User: Which surface of this CBS domain protein from Paracoccaceae does my 64-residue minibinder cover?

Target: MRVEDIIAAKPHQEIYSVKKSSSIDAAVSELSNRKVGALIVSDDGKTLDGILSERDIIREMGKRGTACLGDNVGDLMTGTVSCCAKSDTADKVLETMTEGRFRHMPILDGGKIIGLISIGDVVKARLDDMARENSAMVDMIRGL

Starting binder: QEIDFDAFLDGDDEEDVERIAKGMSPDDARIFRLIIKELKEFDGEDLEEVKAEIRELLRRFARR

Co-folded model of the target and the binder:
Amino acid sequence: MRVEDIIAAKPHQEIYSVKKSSSIDAAVSELSNRKVGALIVSDDGKTLDGILSERDIIREMGKRGTACLGDNVGDLMTGTVSCCAKSDTADKVLETMTEGRFRHMPILDGGKIIGLISIGDVVKARLDDMARENSAMVDMIRGL
Amino acid sequence: QEIDFDAFLDGDDEEDVERIAKGMSPDDARIFRLIIKELKEFDGEDLEEVKAEIRELLRRFARR
Repeated sequence: MRVEDIIAAKPHQEIYSVKKSSSIDAAVSELSNRKVGALIVSDDGKTLDGILSERDIIREMGKRGTACLGDNVGDLMTGTVSCCAKSDTADKVLETMTEGRFRHMPILDGGKIIGLISIGDVVKARLDDMARENSAMVDMIRGL
Repeated sequence: QEIDFDAFLDGDDEEDVERIAKGMSPDDARIFRLIIKELKEFDGEDLEEVKAEIRELLRRFARR
């Protein structure tokens, strides 16, 4: 199973992004309203400047309290981001996220943003495959 | 006996995890254990969203 298979199966493929100059307060509102765990940071909407996650904001709030809400996204974002391609396997992506302790990877094609894959996307896809092919997991599901 | 989805997804039933994993190929078992580990380490809305999607997947399989 590849990244392209996972994104093709999703009912909606909207990419939620913010600019580096946006406030953290605005980013929190966007994360909450869209019910996503991370935002792509891109000033031009085409190329990746970084990623900003809920965990990044919570960590900074732990240090500075609500004072961080007035910061710019560019100040808190992760600027060096592991990315994947459509041809990458789900298992490789999961292993990369686990090793790097991050939960989202931008999907790039020719240096341009085409999506964002979450660890939830990858886990769901692999569990679905395993459930179809594993009798022990199928028996557990049916027992429920 | 019905399995509690929340208890299973939270990883409280380690013996059940190993029972399921032993029924898999070595590569699938490794990935399955990694998935369960990640579900235990996730918190906040990411975890609830993943759990909700997995519950829906399991319900679809149960109807089959």

Reply: It covers a mostly helical face, where hydrophobic side chains such as the target's Ile119, Val123, Leu127 and Met130 lie among charged ones such as Glu95, Arg103, Lys124 and Arg126. The binder meets it mainly through helices 3 and 4. Every structure and binding outcome here comes from computation, not from experimental measurement.

User: Each step mutates the incumbent, the best binder so far. What do Q1P and R64E do?

Reply: At the binder's two ends, Gln1 grazes target Gly143, and Arg64 sits near the like-charged target Arg142. Predicted binding is about the same, so the start remains the incumbent. Pro1 has no stable contact and Glu64 only brushes Arg142, suggesting that this terminal repulsion costs little.

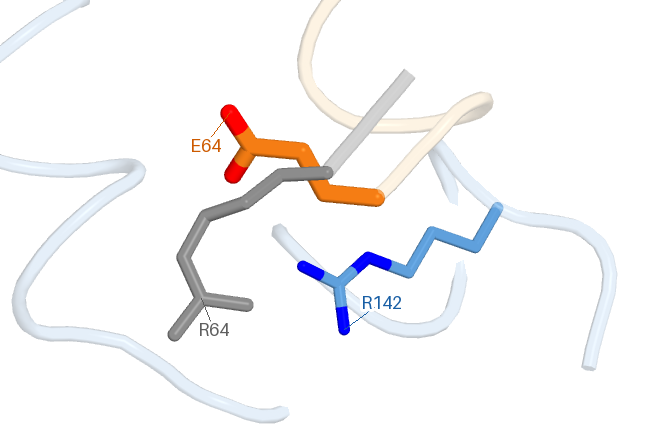
R64E is shown near target Arg142, with the old side chain gray, the new one orange and target residues blue. These views use one predicted model apiece and draw its polar contacts as dashes; only those that persist from model to model count as bonds in the text.

User: What about I35V and E38A?

Reply: In helix 3, Ile35 rests against target Val123, Arg126 and Leu127, while Glu38 hydrogen-bonds to target Thr98 and touches Ile119. The pair is expected to reduce affinity and is dropped. The model cannot place the variant reliably. Shortening both side chains plausibly removes central packing and a polar anchor.

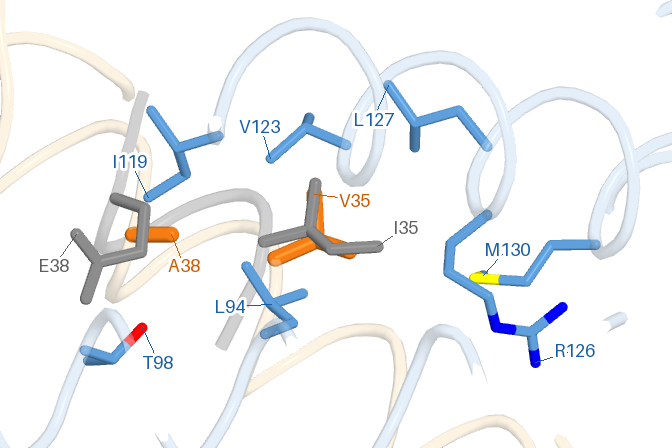
I35V and E38A are shown with target Thr98, Ile119, Val123, Arg126 and Leu127.

User: And F42M with D46E?

Reply: Phe42, in a loop, lies against target Arg103 and Ile119, and Asp46 in helix 4 skims target His104. This is a better predicted binder and becomes the incumbent. Met42 meets target Val123, and Glu46 forms a salt bridge with Arg103, which loses its hydrogen bond to binder Glu41's backbone. Methionine's flexibility or glutamate's longer reach could explain the gain.

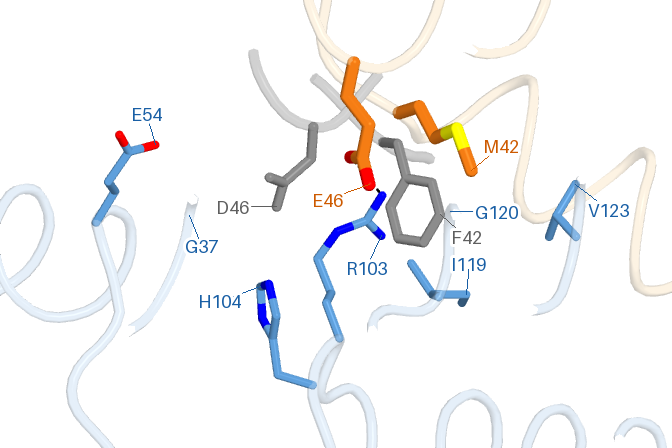
F42M and D46E are shown with target Arg103, His104, Ile119 and Val123.

User: How do Q1N and V50K fare?

Reply: Gln1 brushes target Arg142 and Gly143, and Val50 in helix 4 touches target Lys124. Expected affinity hardly moves, and the incumbent stays. Asn1 makes no lasting contact. Lys50 lies against target Gly120 and pairs with Asp121, but binder Ile54 loses target Leu127, perhaps offsetting the new salt bridge.

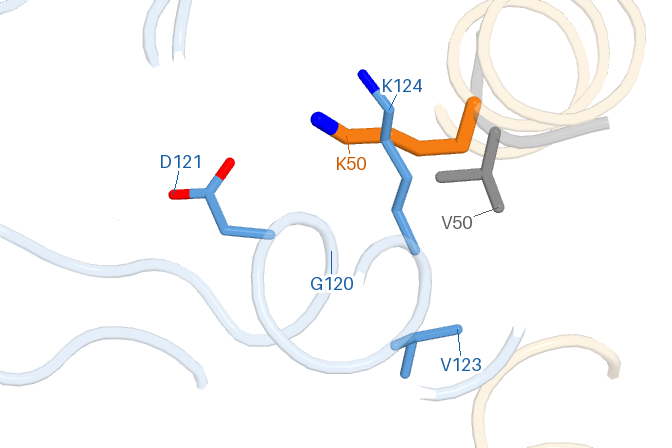
V50K is shown with target Gly120, Asp121, Val123 and Lys124.

User: What happens with I20L, F32V and K37E?

Reply: Ile20 in helix 2 contacts target Met140. In helix 3, Phe32 covers target Leu127, Met130 and Met137, and Lys37 grazes target Thr98. The trio is predicted to diminish binding sharply and is discarded. No trustworthy pose emerges. Removing an aromatic ring from a hydrophobic patch is a possible cause, though the other mutations may contribute.

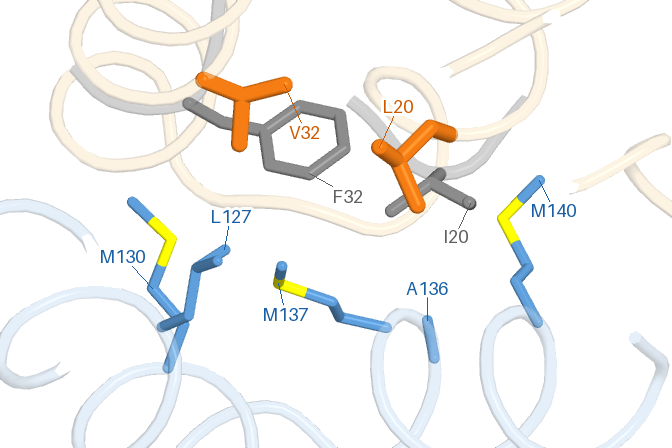
F32V and I20L are shown with target Leu127, Met130, Met137 and Met140.

User: What about L47R and I54L?

Reply: Both lie in helix 4, where Leu47 has no regular target partner and Ile54 touches target Leu127. The variant is more likely to bind, by the model, and takes over as incumbent. Arg47 finds no partner either and Leu54 keeps Leu127, but the pose shifts. Binder Asp28 now meets target Met130, Glu41's backbone hydrogen-bonds to target Arg55, and Glu46 bonds to target Gly120's backbone, while binder Phe32 loses packing against Met130 and Met137. The benefit may come from this reseating, which either mutation could cause.

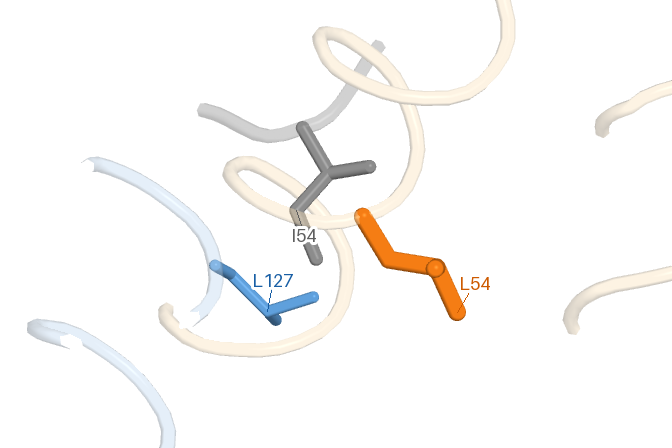
I54L is shown beside target Leu127, with the old binder laid onto the new pose.

User: What does F61L do alone?

Reply: Phe61, late in helix 4, now rests on target Asn134. The mutation is expected to enhance affinity and is carried forward. Leu61 touches Asn134 only lightly, so the contacts do not explain the gain. A smaller side chain may simply sit more easily beside this polar residue.

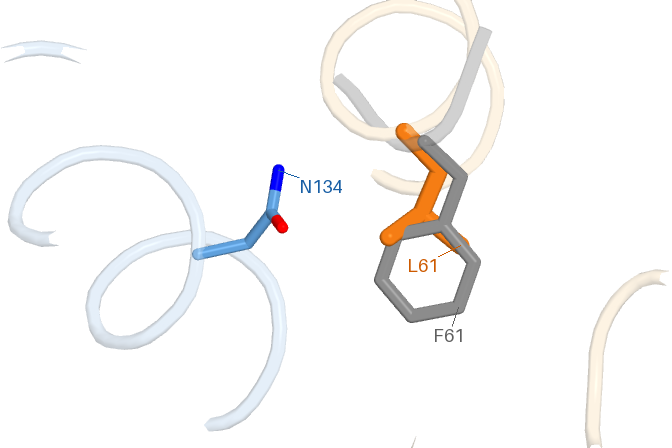
F61L is shown beside target Asn134.

User: And D12I with D28Q?

Reply: Loop residue Asp12 has no stable target contact. Asp28 in helix 3 forms a salt bridge with target Arg126, touches Met130 and sits near the like-charged Glu133. The result is a poorer predicted binder and is set aside. Ile12 stays unengaged, Gln28 hydrogen-bonds to target Glu133 and Asn134, and the bond to target Arg55 disappears. The new bonds may not repay those lost, or isoleucine may suit the loop badly.

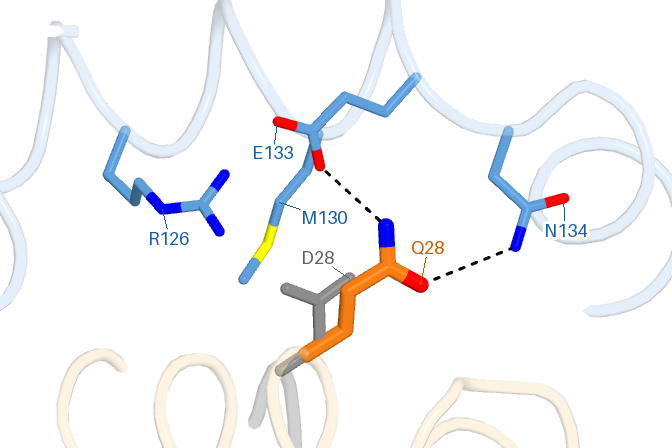
D28Q is shown with target Arg126, Met130, Glu133 and Asn134.

User: How about D28H and I35K?

Reply: Asp28 pairs with target Arg126, and Ile35 nestles among target Val123, Arg126 and Leu127. By the model, this variant is far less likely to bind, so the incumbent holds. Its placement is too uncertain to read contacts. Lysine would put a positive charge against hydrophobic residues and beside an arginine, a probable penalty on top of losing aspartate's charge.

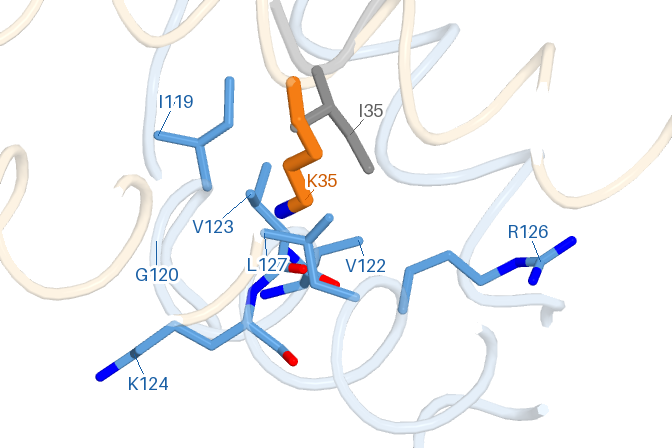
I35K is shown with target Val123, Arg126 and Leu127, the variant laid onto the earlier design's pose.

User: What comes of R30N, L54A and L57I?

Reply: Arg30 in helix 3 forms a salt bridge with target Glu95. In helix 4, Leu54 contacts target Leu127, and Leu57 contacts target Met130 and Ala131. This step is expected to reduce affinity greatly and is not kept. Asn30 disengages, Ala54 scarcely reaches Leu127, and Ile57 moves to target Asp128. Lost charge pairing and thinner hydrophobic packing may both matter, despite a new salt bridge from binder Glu53 to target Lys124.

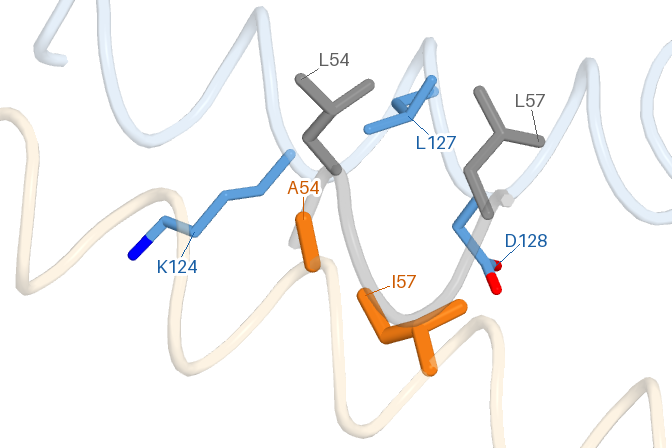
L57I and L54A are shown with target Lys124, Leu127 and Asp128, the old binder laid onto the new pose.

User: What about F32E and V50A?

Reply: Phe32 by now only skims target Met130, while Val50 lies against target Val123 and Lys124. This is a much poorer predicted binder, and the incumbent stands. The model finds no dependable arrangement. Alanine may leave a gap, and a charge at position 32 may disturb the binder's own packing.

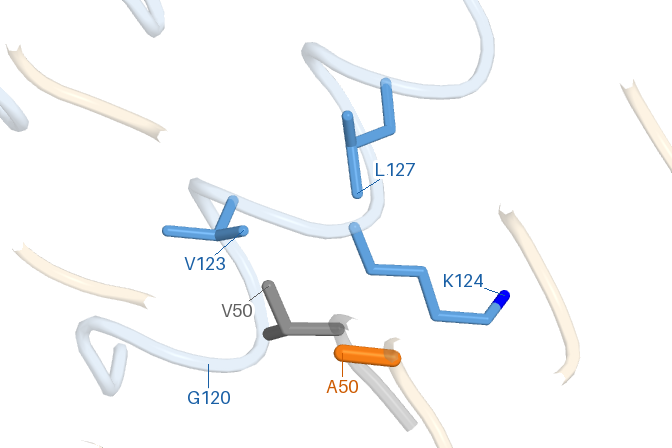
V50A is shown with target Gly120, Val123, Lys124 and Leu127.

User: And D28Y with R60W?

Reply: Asp28 holds its salt bridge to target Arg126. Arg60 in helix 4 lies along target Ala131 and Ser135, with hydrogen bonds to Ala131 and Asn134. The pair is predicted to diminish binding severely and is dropped. There is no reliable complex to inspect, but bulky aromatic rings may crowd either site.

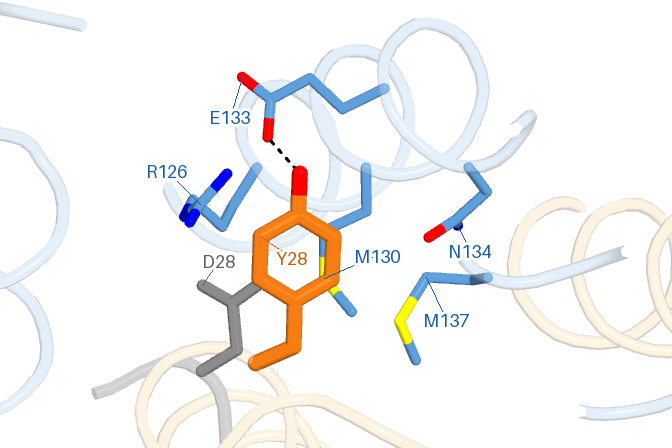
D28Y is shown with target Arg126, Met130, Glu133 and Asn134.

User: How do E38V, E41Q and L61G fare?

Reply: Glu38 hydrogen-bonds to target Thr98, pairs with Arg103 and touches Ile119. Glu41, also in helix 3, bonds through its backbone to target Arg55, and Leu61 grazes target Asn134. The variant is much less likely to bind, by the model, and is discarded. The pose shifts, with Val38 against target Ile119 and Val123, while binder Met42 loses both, and Gln41 and Gly61 have no lasting contacts. Losing Glu38's polar links is a plausible cause, and glycine may also loosen helix 4.

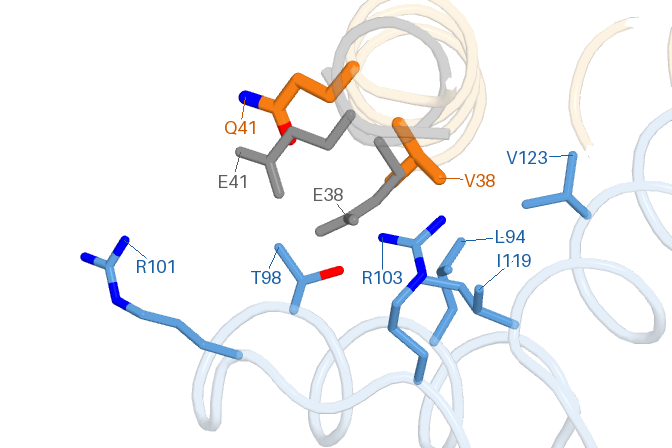
E38V and E41Q are shown with target Thr98, Arg103, Ile119 and Val123.

User: What do D28N and E53L do?

Reply: Asp28 pairs with target Arg126 near Glu133. Glu53 in helix 4 touches target Lys124 and Leu127, close to the like-charged Asp128. Predicted binding is essentially unchanged, as is the incumbent. Asn28 hydrogen-bonds to Arg126 and Glu133 and keeps target Met130, while Leu53 retains the old packing. The salt bridge therefore looks replaceable by a similarly sized polar group, unless the two mutations offset each other.

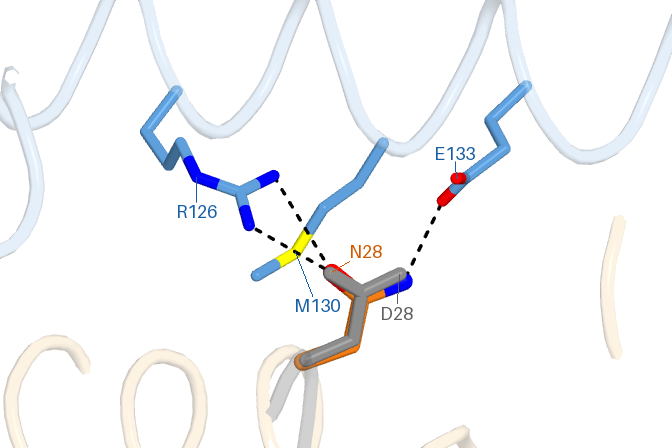
D28N is shown with target Arg126, Met130 and Glu133.

User: What about E49V, L54M and R64T?

Reply: In helix 4, Glu49 forms a salt bridge with target Lys124, and Leu54 contacts target Leu127. Terminal Arg64 rests on target Val138. These mutations are expected to reduce affinity substantially and are left behind. Val49 loses contact, Met54 keeps Leu127, and Thr64's backbone bonds to target Arg142. The missing salt bridge is a reasonable suspect, although binder Met42 also loses target Val123.

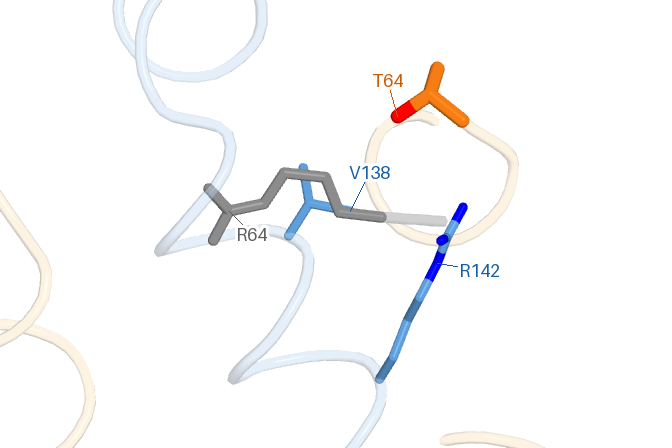
R64T is shown with target Val138 and Arg142, the old binder laid onto the new pose.

User: And L34M with E46I?

Reply: Leu34 in helix 3 lightly touches target Leu94, Glu95 and Thr98, and Glu46 hydrogen-bonds to target Gly120's backbone. The variant is a far poorer predicted binder, so the incumbent remains. Met34 presses closer to the same residues, but Ile46 trades its hydrogen bond for contact with target Ile119, and binder Glu38 loses Thr98, Arg103 and Ile119. Disrupting this polar network probably outweighs the added packing.

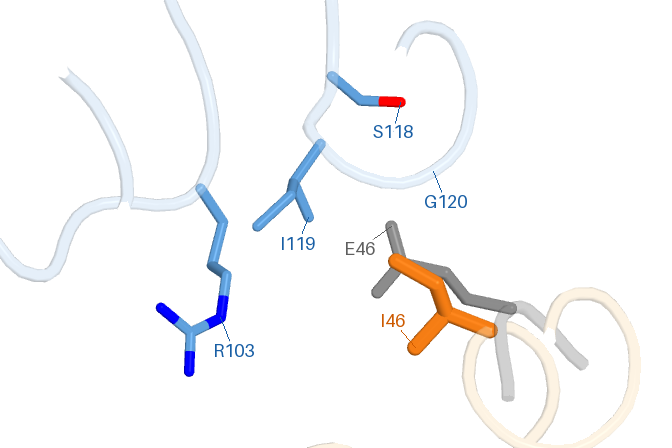
E46I is shown with target Arg103, Ser118, Ile119 and Gly120.

User: What happens with F5Y, L34I and R60V?

Reply: Phe5 in helix 1 has no consistent target contact. Leu34 skims target Leu94, Glu95 and Thr98, and Arg60 engages target Ala131, Asn134 and Ser135. The trio is predicted to boost binding and gives a new incumbent. Tyr5 stays off the interface, Ile34 settles against Leu94 and Thr98, and Val60 against Asn134 and Ser135. Binder Ile31 also gains target Glu95, and Arg63's backbone bonds to target Arg142. Compact branched side chains may fit these sites more snugly, though no single mutation can take the credit.

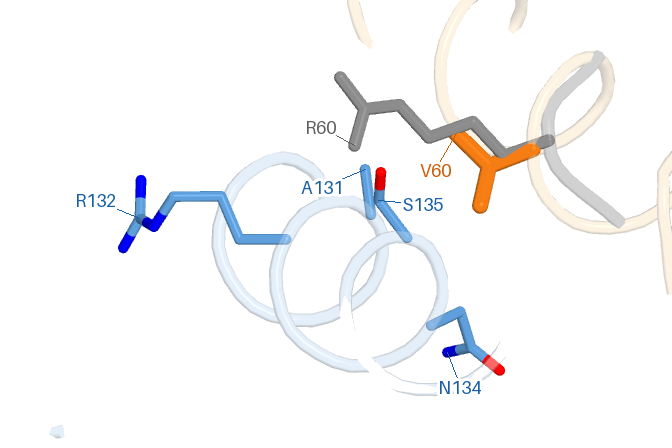
R60V is shown with target Ala131, Arg132, Asn134 and Ser135.

User: How about V17T and R63A?

Reply: Val17 in helix 2 lacks a stable target partner. Arg63 in helix 4 touches target Val138, pairs with Asp139 and bonds through its backbone to Arg142. The variant is about as likely to bind, by the model, and is not adopted. Thr17 remains unengaged, and Ala63 keeps only the backbone bond. Relief from repulsion with Arg142 may balance the lost side-chain contacts.

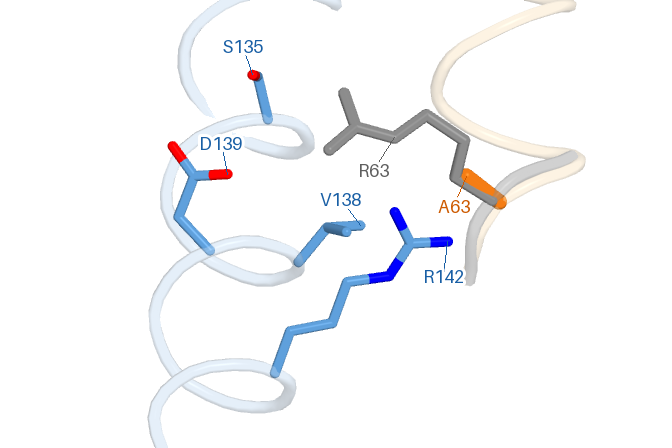
R63A is shown with target Val138, Asp139 and Arg142.

User: Which design comes out best overall?

Reply: The incumbent carrying F5Y, L34I, F42M, D46E, L47R, I54L, R60V and F61L does. It is a far better predicted binder than the start, with a confidently modelled interface.

Final binder: QEIDYDAFLDGDDEEDVERIAKGMSPDDARIFRIIIKELKEMDGEEREEVKAELRELLRVLARR

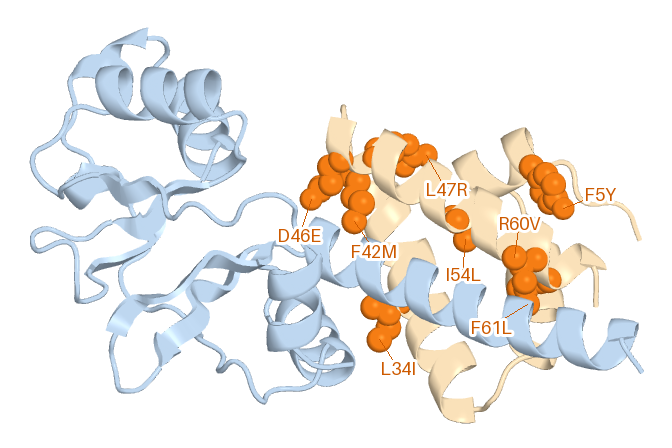
The whole final complex is shown with the target pale blue, the binder pale orange and side chains that differ from the start as orange spheres.

User: What does this target want from a binder?

Reply: The predictions favor a hydrophobic centre, with binder Ile35, Met42, Val50, Leu54 and Leu57 covering target Val123, Leu127 and Met130. On the flanks they favor modest aliphatic side chains: Ile34 against target Leu94 and Thr98, and Val60 and Leu61 by target Asn134. Only F61L is tested alone, so the other preferences are inferred from combinations.

Around that centre they favor complementary charges, with binder Glu38 and Glu46 facing target Arg103, Glu49 facing target Lys124, and Arg30 facing target Glu95. Binder position 28 appears to suit a short polar residue, aspartate or asparagine, while the chain ends look more tolerant.

They disfavor combinations that shrink the central hydrophobic side chains, put charge at binder positions 32 or 35, place aromatic rings at 28 and 60, or make 38, 46 or 49 nonpolar. Extra packing does not appear to compensate when that polar rim is lost.